# An antibody Fv against a bacterial DUF3828 domain-containing protein

## Sequences and site

Target, a bacterial DUF3828 domain-containing protein (possibly one domain of it): MQTPESVVKDLYKHHDQDQSPFFQTRSRASVDTYFVRKLADLIWKDVVSHQDEVGAIGADPLYNAQDTDIKNRSFGKAAIQNGLATVTVSFENFGEKQKVQFLLRQEKERWKIENIKYADGSSLMGWLTAN

Starting Fv: VH: EVQLVESGGGLIQPGGSLRLSCAASGLTLKNFSMHWVRQAPGKGLEWVSVLLLLGKTGYADSVKGRFTISRNNSKNTLYLQMNSLRAEDTAIYYCARTLFGAFASWGQGTLVTVSS VL: DIQMTQSPSSVSASVGDRVTITCRASQGISTYLAWYQQKPGKAPQLLIYAASKLQSGVPPRFSGSGSGTDFTLTITSLQPEDFASYYCQQQYSKIGTTFGGGTKVEIK

The site is mostly loops. It includes an acidic patch at Asp16 and Asp18, the rings of Phe22 and Phe23, a stretch from Gln51 to Pro61, and Gln66 to Thr68 with nearby Phe94. Binder residues are labeled VH or VL, and numbering is sequential along each chain. All structures and binding effects are computed estimates, untested by experiment.

## CDR-H2 and the target's loops

Step 1 makes VH L53F and L54T in CDR-H2. VH Leu53 rests against target Asp60 and Gln66, and VH Leu54 against Phe22, Phe23 and Asp60. With these changes, the predicted association with the target deteriorates sharply, and the starting design remains the running best. No reliable binding arrangement emerges. Crowding by the ring or loss of nonpolar surface could be responsible.

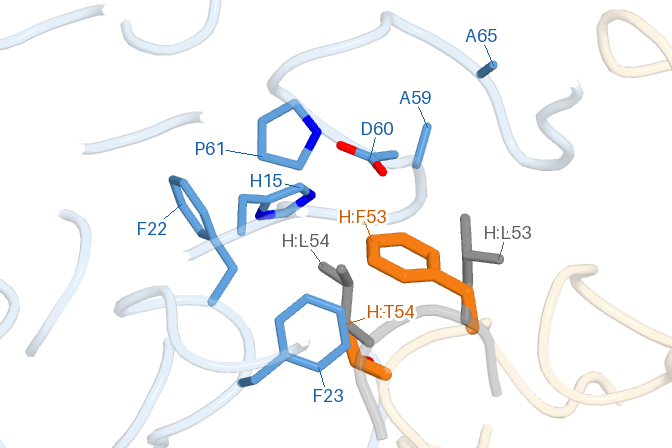
VH L53F and L54T near target Phe22, Phe23 and Asp60, with old side chains gray, new ones orange and target residues blue. Here and below, any dashes link polar atoms that lie close in one sampled model; the description keeps to bonds found in a majority of the models.

Step 2 makes VH G58I, at a CDR-H2 glycine with no consistent target contact. The predicted effect on binding is strongly favorable, and the change is kept. VH Ile58 lies against target Glu53, while VL Lys94 trades a hydrogen bond to the backbone of target Gly58 for a backbone bond with Val54. The added side chain probably fills empty space beside this loop.

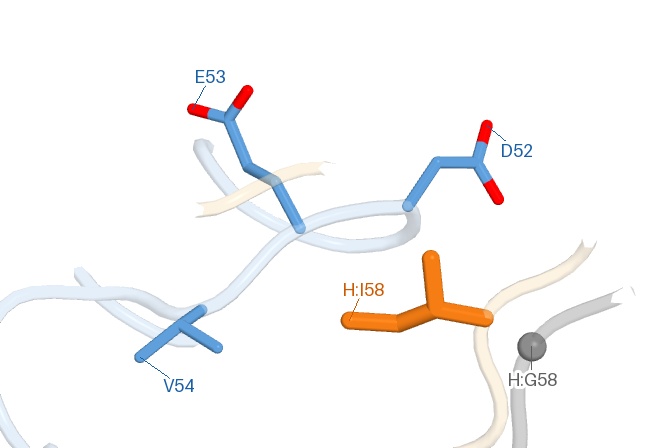
VH G58I beside target Asp52, Glu53 and Val54.

Step 3 makes VH L53T, replacing the leucine against target Asp60 and Gln66. Afterward, the binder is expected to hold on about as tightly as the running best, which stays unchanged. The threonine only grazes target Phe23 and Gln66, suggesting that the leucine's packing contributes little.

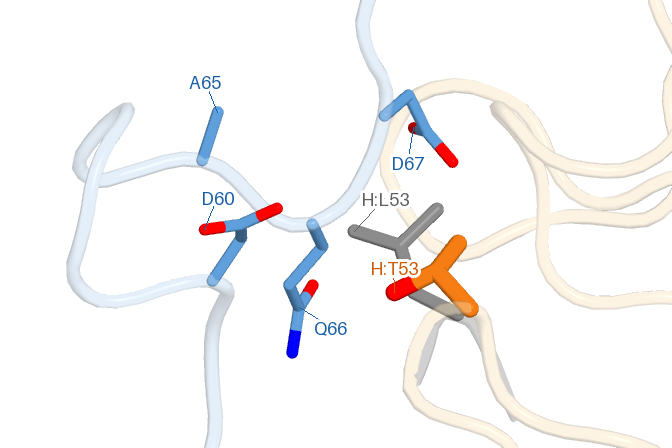
VH L53T near target Asp60, Gln66 and Asp67.

## CDR-H1, CDR-H2 and the center of the site

Step 4 combines VH S33R, L53T and G101N. VH Ser33 in CDR-H1 and Gly101 in CDR-H3 have no steady partners, and Leu53 meets target Asp60 and Gln66. The resulting complex is predicted to be more stable, and all three changes carry forward.

VH Arg33 lies along target Gln66 and binds Asp67 through a salt bridge and a backbone hydrogen bond. VH Leu99 and Phe100 give up their contacts with that aspartate, and Thr53 and Asn101 touch the target only lightly. Charge pairing is a plausible explanation, although this step does not isolate it.

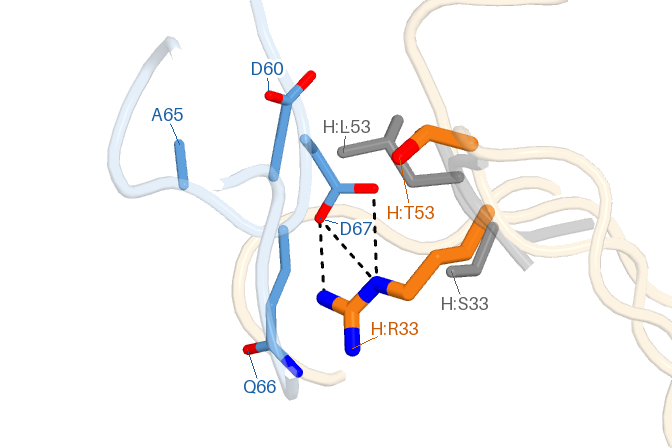
VH L53T and S33R near target Asp60, Gln66 and Asp67.

Step 5 makes VH R33S and L54I. VH Arg33 engages target Gln66 and Asp67, while Leu54 packs against Phe22, Phe23 and Asp60 and shares a backbone bond with Gln24. The pair yields a binder predicted to grip far less firmly than the running best, and is dropped. The model finds no dependable placement. Loss of the salt bridge is a likely factor, but the changes cannot be separated here.

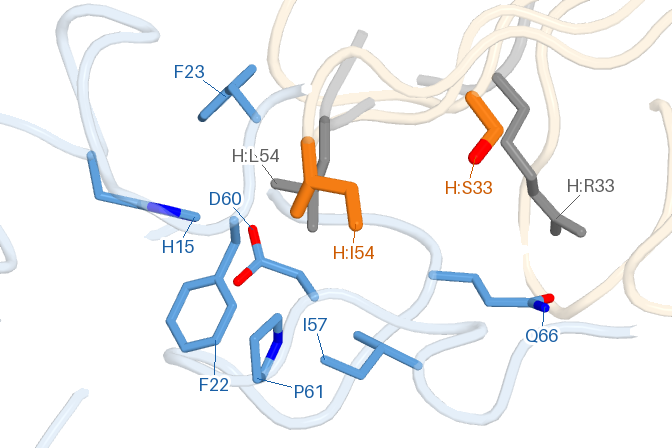
VH L54I and R33S near target Phe22, Phe23, Asp60 and Gln66.

Step 6 makes VH F32L, T57V and I58T. VH Phe32 in CDR-H1 sits against target Asp67 and Phe94, Thr57 brushes Gln24 and Gln51, and Ile58 now covers Asp52 to Val54. With these changes, the modeled association deteriorates, and none is kept.

VH Leu32 retains target Asp67 but loses Phe94, and VH Thr58 scarcely reaches Val54. VH Val57 gains a backbone bond with target Asp52, while other hydrogen bonds shift. Reduced packing at positions 32 and 58 may outweigh the additions.

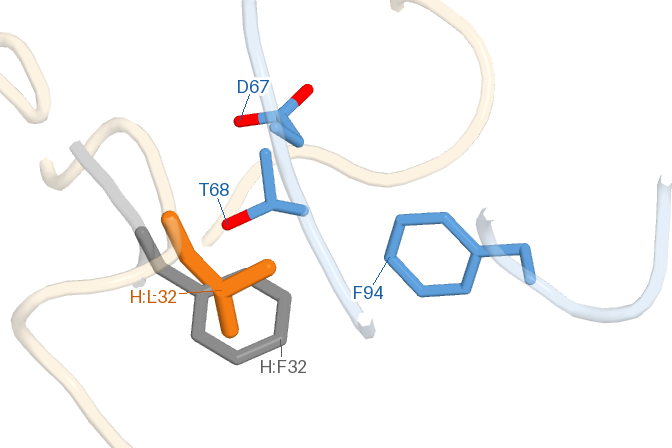
VH F32L beside target Asp67, Thr68 and Phe94.

Step 7 makes VH R33S and T53L, removing the arginine on target Gln66 and Asp67 and the threonine that skims them. The computed effect on binding is unfavorable, so the running best stands. VH Ser33 has no stable contact, although Leu53, Leu99 and Phe100 recover their earlier ones. Since exchanging leucine and threonine is neutral in step 3, the missing arginine is the likelier cause.

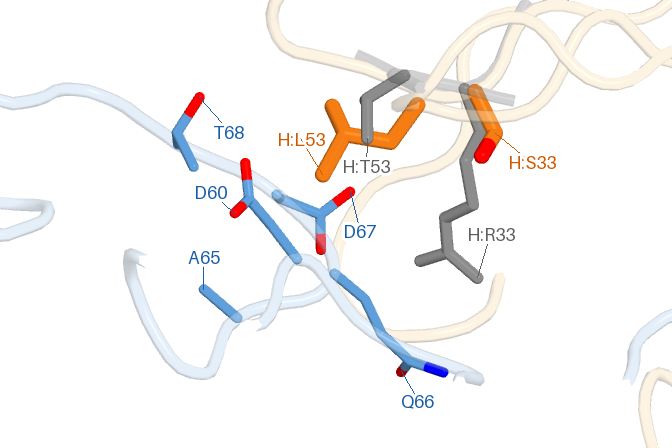
VH T53L and R33S near target Asp60, Gln66 and Asp67.

Step 8 makes VH R33Q, L52I and L54F. VH Arg33 pairs with target Asp67, Leu52 in CDR-H2 lightly touches Val54, and Leu54 lies against Phe22, Phe23 and Asp60. After these changes, the binder is predicted to hold on much more loosely, and they are discarded.

VH Gln33 only brushes target Gln66 and Asp67, and Ile52 remains marginal. VH Phe54 extends its packing to target His15 and Pro61. That broader contact apparently cannot offset the lost charge, or the ring may itself fit poorly.

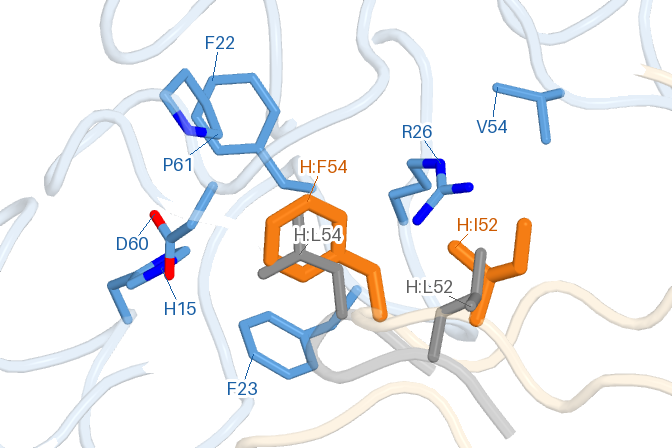
VH L54F and L52I near target His15, Phe22, Phe23, Val54 and Pro61.

Step 9 makes VH L54I and I58K. VH Leu54 contacts target Phe22, Phe23, Gln24 and Asp60, and Ile58 spans Asp52 to Val54. Following the two changes, the modeled complex is more stable, and this design becomes the running best.

VH Ile54 keeps only target Phe23 and Asp60, and Lys58 only Val54. VH Leu52 now packs against target Val54 and Gly58, and VH Lys56 moves its hydrogen bonding to the backbone of Gln51. CDR-H2 may be seated better, and lysine may suit the nearby acids, although it forms no salt bridge. Neither change can be credited alone.

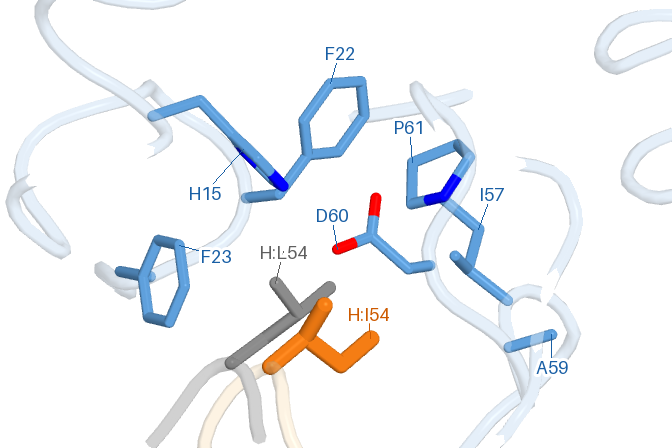
VH L54I near target Phe22, Phe23 and Asp60.

Step 10 makes VH R33Y, T57S and Y59N. VH Arg33 bridges to target Asp67, Thr57 hydrogen-bonds to the backbone of Asp52 and Val54, and Tyr59 in CDR-H2 grazes Glu53. The combination yields a binder expected to grip less firmly, and is not kept.

VH Tyr33 preserves the Gln66 packing and the backbone bond to Asp67, and adds a bond to the backbone of target Gly58, but cannot form a salt bridge. VH Ser57 loses the side-chain bond to target Asp52, and Asn59 has no steady partner. Any of these losses could contribute.

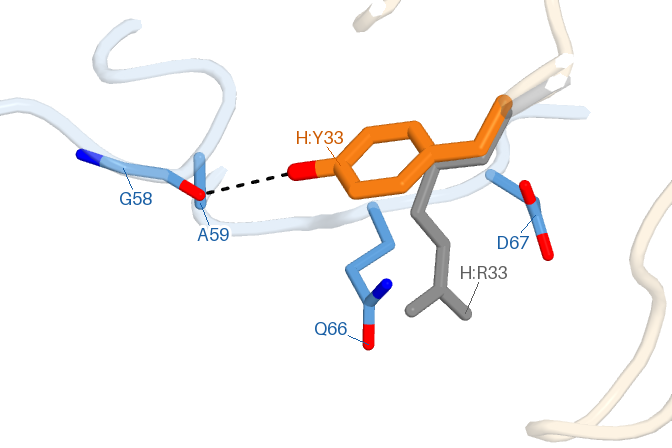
VH R33Y near target Gly58, Gln66 and Asp67.

## The Asp67 and Phe94 surface, with CDR-L3

Step 11 makes VH F32N and VL I95L. VH Phe32 packs against target Asp67 and Phe94, and VL Ile95 in CDR-L3 against Val54. With this pair, the predicted association weakens, and the running best is retained. VL Leu95 still meets target Val54, whereas VH Asn32 loses Phe94 and hardly reaches Asp67. The missing aromatic ring is therefore the more probable cause.

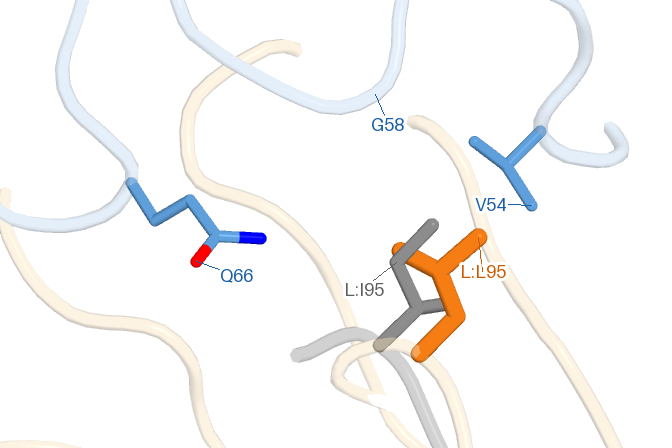
VL I95L near target Val54, Gly58 and Gln66.

Step 12 makes VH R33Y alone, replacing the arginine on target Gln66 and Asp67. Its predicted effect on binding is strongly unfavorable, and the arginine stays. The tyrosine makes the same contacts as in step 10, so an extra hydrogen bond appears to be a poor substitute for the salt bridge. The contacts do not clearly explain why the predicted loss is larger here.

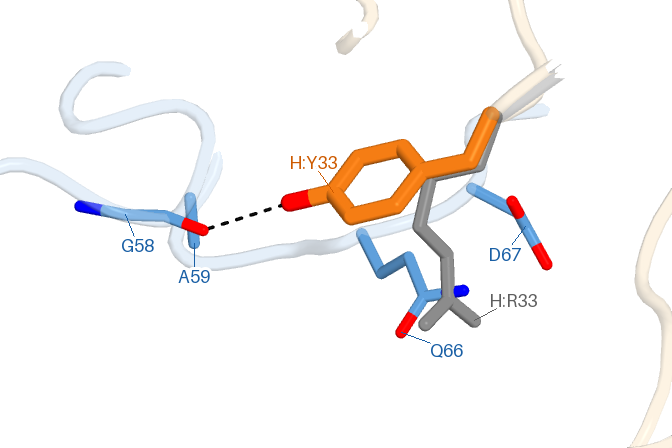
VH R33Y beside target Gly58, Ala59, Gln66 and Asp67.

Step 13 makes VH F32I and R33G, at the neighbors that together cover target Gln66, Asp67 and Phe94. Afterward, the binder is expected to hold on far more loosely, and both changes are dropped.

VH Ile32 retains only target Asp67, and Gly33 makes a backbone bond with Gln66. VH Arg97 takes up a salt bridge with Asp67, but VH Arg71 loses its bridge to Asp18, and hydrogen bonds to Thr68 and Asp52 are lost. Removing both large side chains probably unsettles the wider interface.

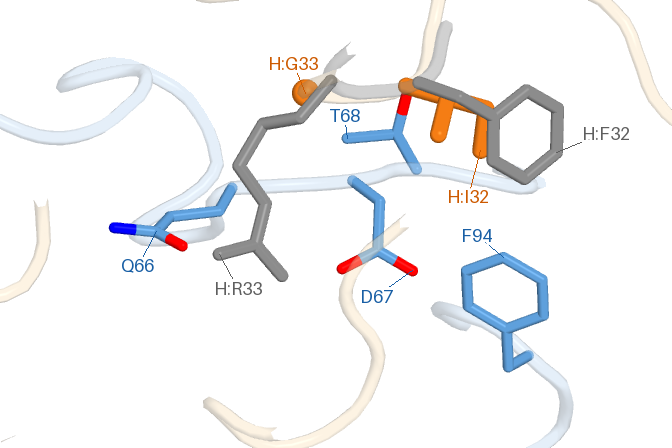
VH F32I and R33G near target Gln66, Asp67, Thr68 and Phe94.

Step 14 makes VH L99P, at the CDR-H3 leucine against target Phe94. Following this change, the complex is predicted to be less stable, so the leucine remains. The proline loses Phe94 and just brushes Asp67, while VH Lys64 gains a salt bridge with target Glu53. Lost nonpolar packing is a likely reason, and proline may also constrain the loop.

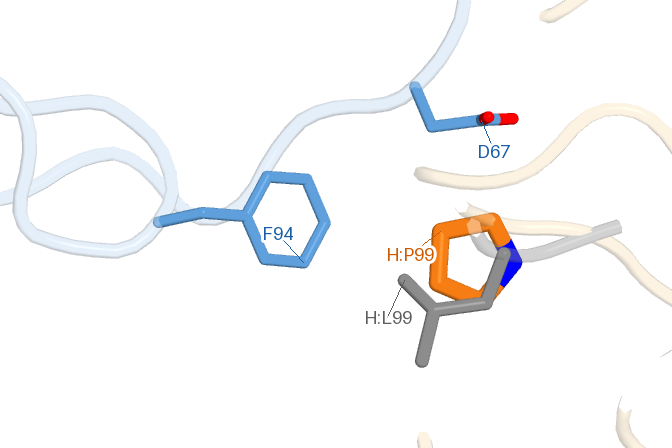
VH L99P near target Asp67 and Phe94.

## The loop around Val54

Step 15 makes VH K56R. This CDR-H2 lysine bonds to the backbone of target Gln51 and lies along Glu53 and Val54. The change yields a binder predicted to grip about as firmly as the running best, which is retained. The arginine keeps only the Val54 contact, suggesting that the lysine's other contacts are dispensable.

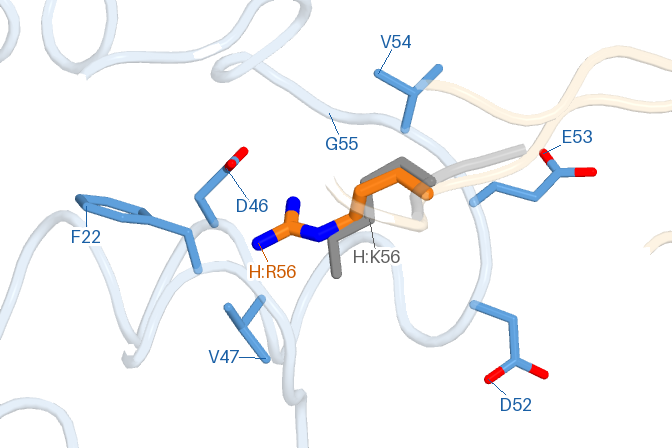
VH K56R near target Asp52, Glu53 and Val54.

Step 16 makes VH L52G and VL I95S. Both original side chains pack against target Val54, and VH Leu52 also meets target Gly58. With these changes, the modeled association deteriorates greatly, and neither is kept. VH Gly52 has no lasting contact, and VH Lys58 also leaves Val54, although VL Ser95 still touches it. The pair probably strips away much of the valine's nonpolar cover.

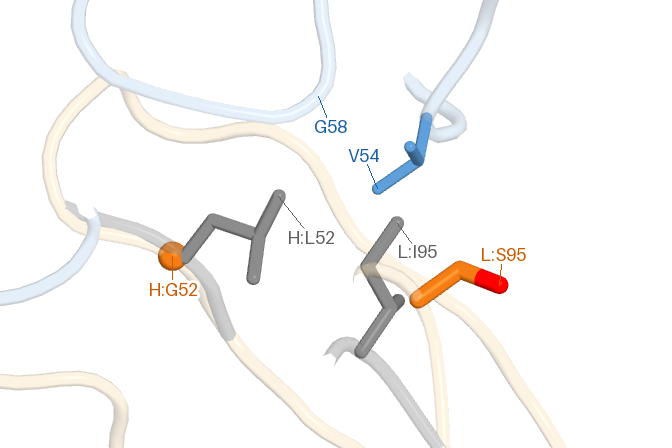
VL I95S and VH L52G near target Val54 and Gly58.

## The final design

The best design comes from step 9 and is predicted to bind far better than the start, with a confidently modeled interface. It carries VH S33R, L53T, L54I, G58K and G101N, and VL is unchanged.

Final Fv: VH: EVQLVESGGGLIQPGGSLRLSCAASGLTLKNFRMHWVRQAPGKGLEWVSVLLTIGKTKYADSVKGRFTISRNNSKNTLYLQMNSLRAEDTAIYYCARTLFNAFASWGQGTLVTVSS VL: DIQMTQSPSSVSASVGDRVTITCRASQGISTYLAWYQQKPGKAPQLLIYAASKLQSGVPPRFSGSGSGTDFTLTITSLQPEDFASYYCQQQYSKIGTTFGGGTKVEIK

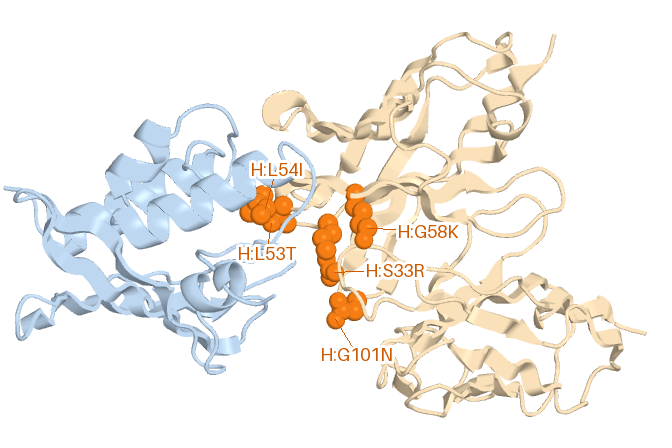
The final complex, with the target pale blue, the binder pale orange and side chains that differ from the start as orange spheres.

## What the target wants

The predictions most consistently favor arginine at VH 33, paired with target Asp67 and lying along Gln66. Every design that replaces it is predicted to bind worse, including tyrosine alone.

They also favor nonpolar cover at two places: VH Phe32 and Leu99 against target Phe94, and VH Leu52 and VL Ile95 around target Val54. Proline at VH 99 is disfavored, as are combinations that shrink the other three. VH 58 does better with a substantial side chain than with glycine, with support for isoleucine alone and for lysine alongside VH Ile54.

At VH 54, the best designs place leucine or isoleucine against target Phe23 and Asp60, while threonine and phenylalanine appear only in poorly ranked combinations. VH 53 accepts leucine or threonine, and VH 56 lysine or arginine.

Polar contacts complete the modeled interface: VH Lys30, Arg71 and Asn73 with target Asp18, VH Asn31 with Thr68, and VH Thr57 with the backbone of Asp52 and Val54. None is tested in isolation. Overall, the predictions favor keeping the Asp67 salt bridge and the packing on Phe94 and Val54 over trading them for additional contacts elsewhere.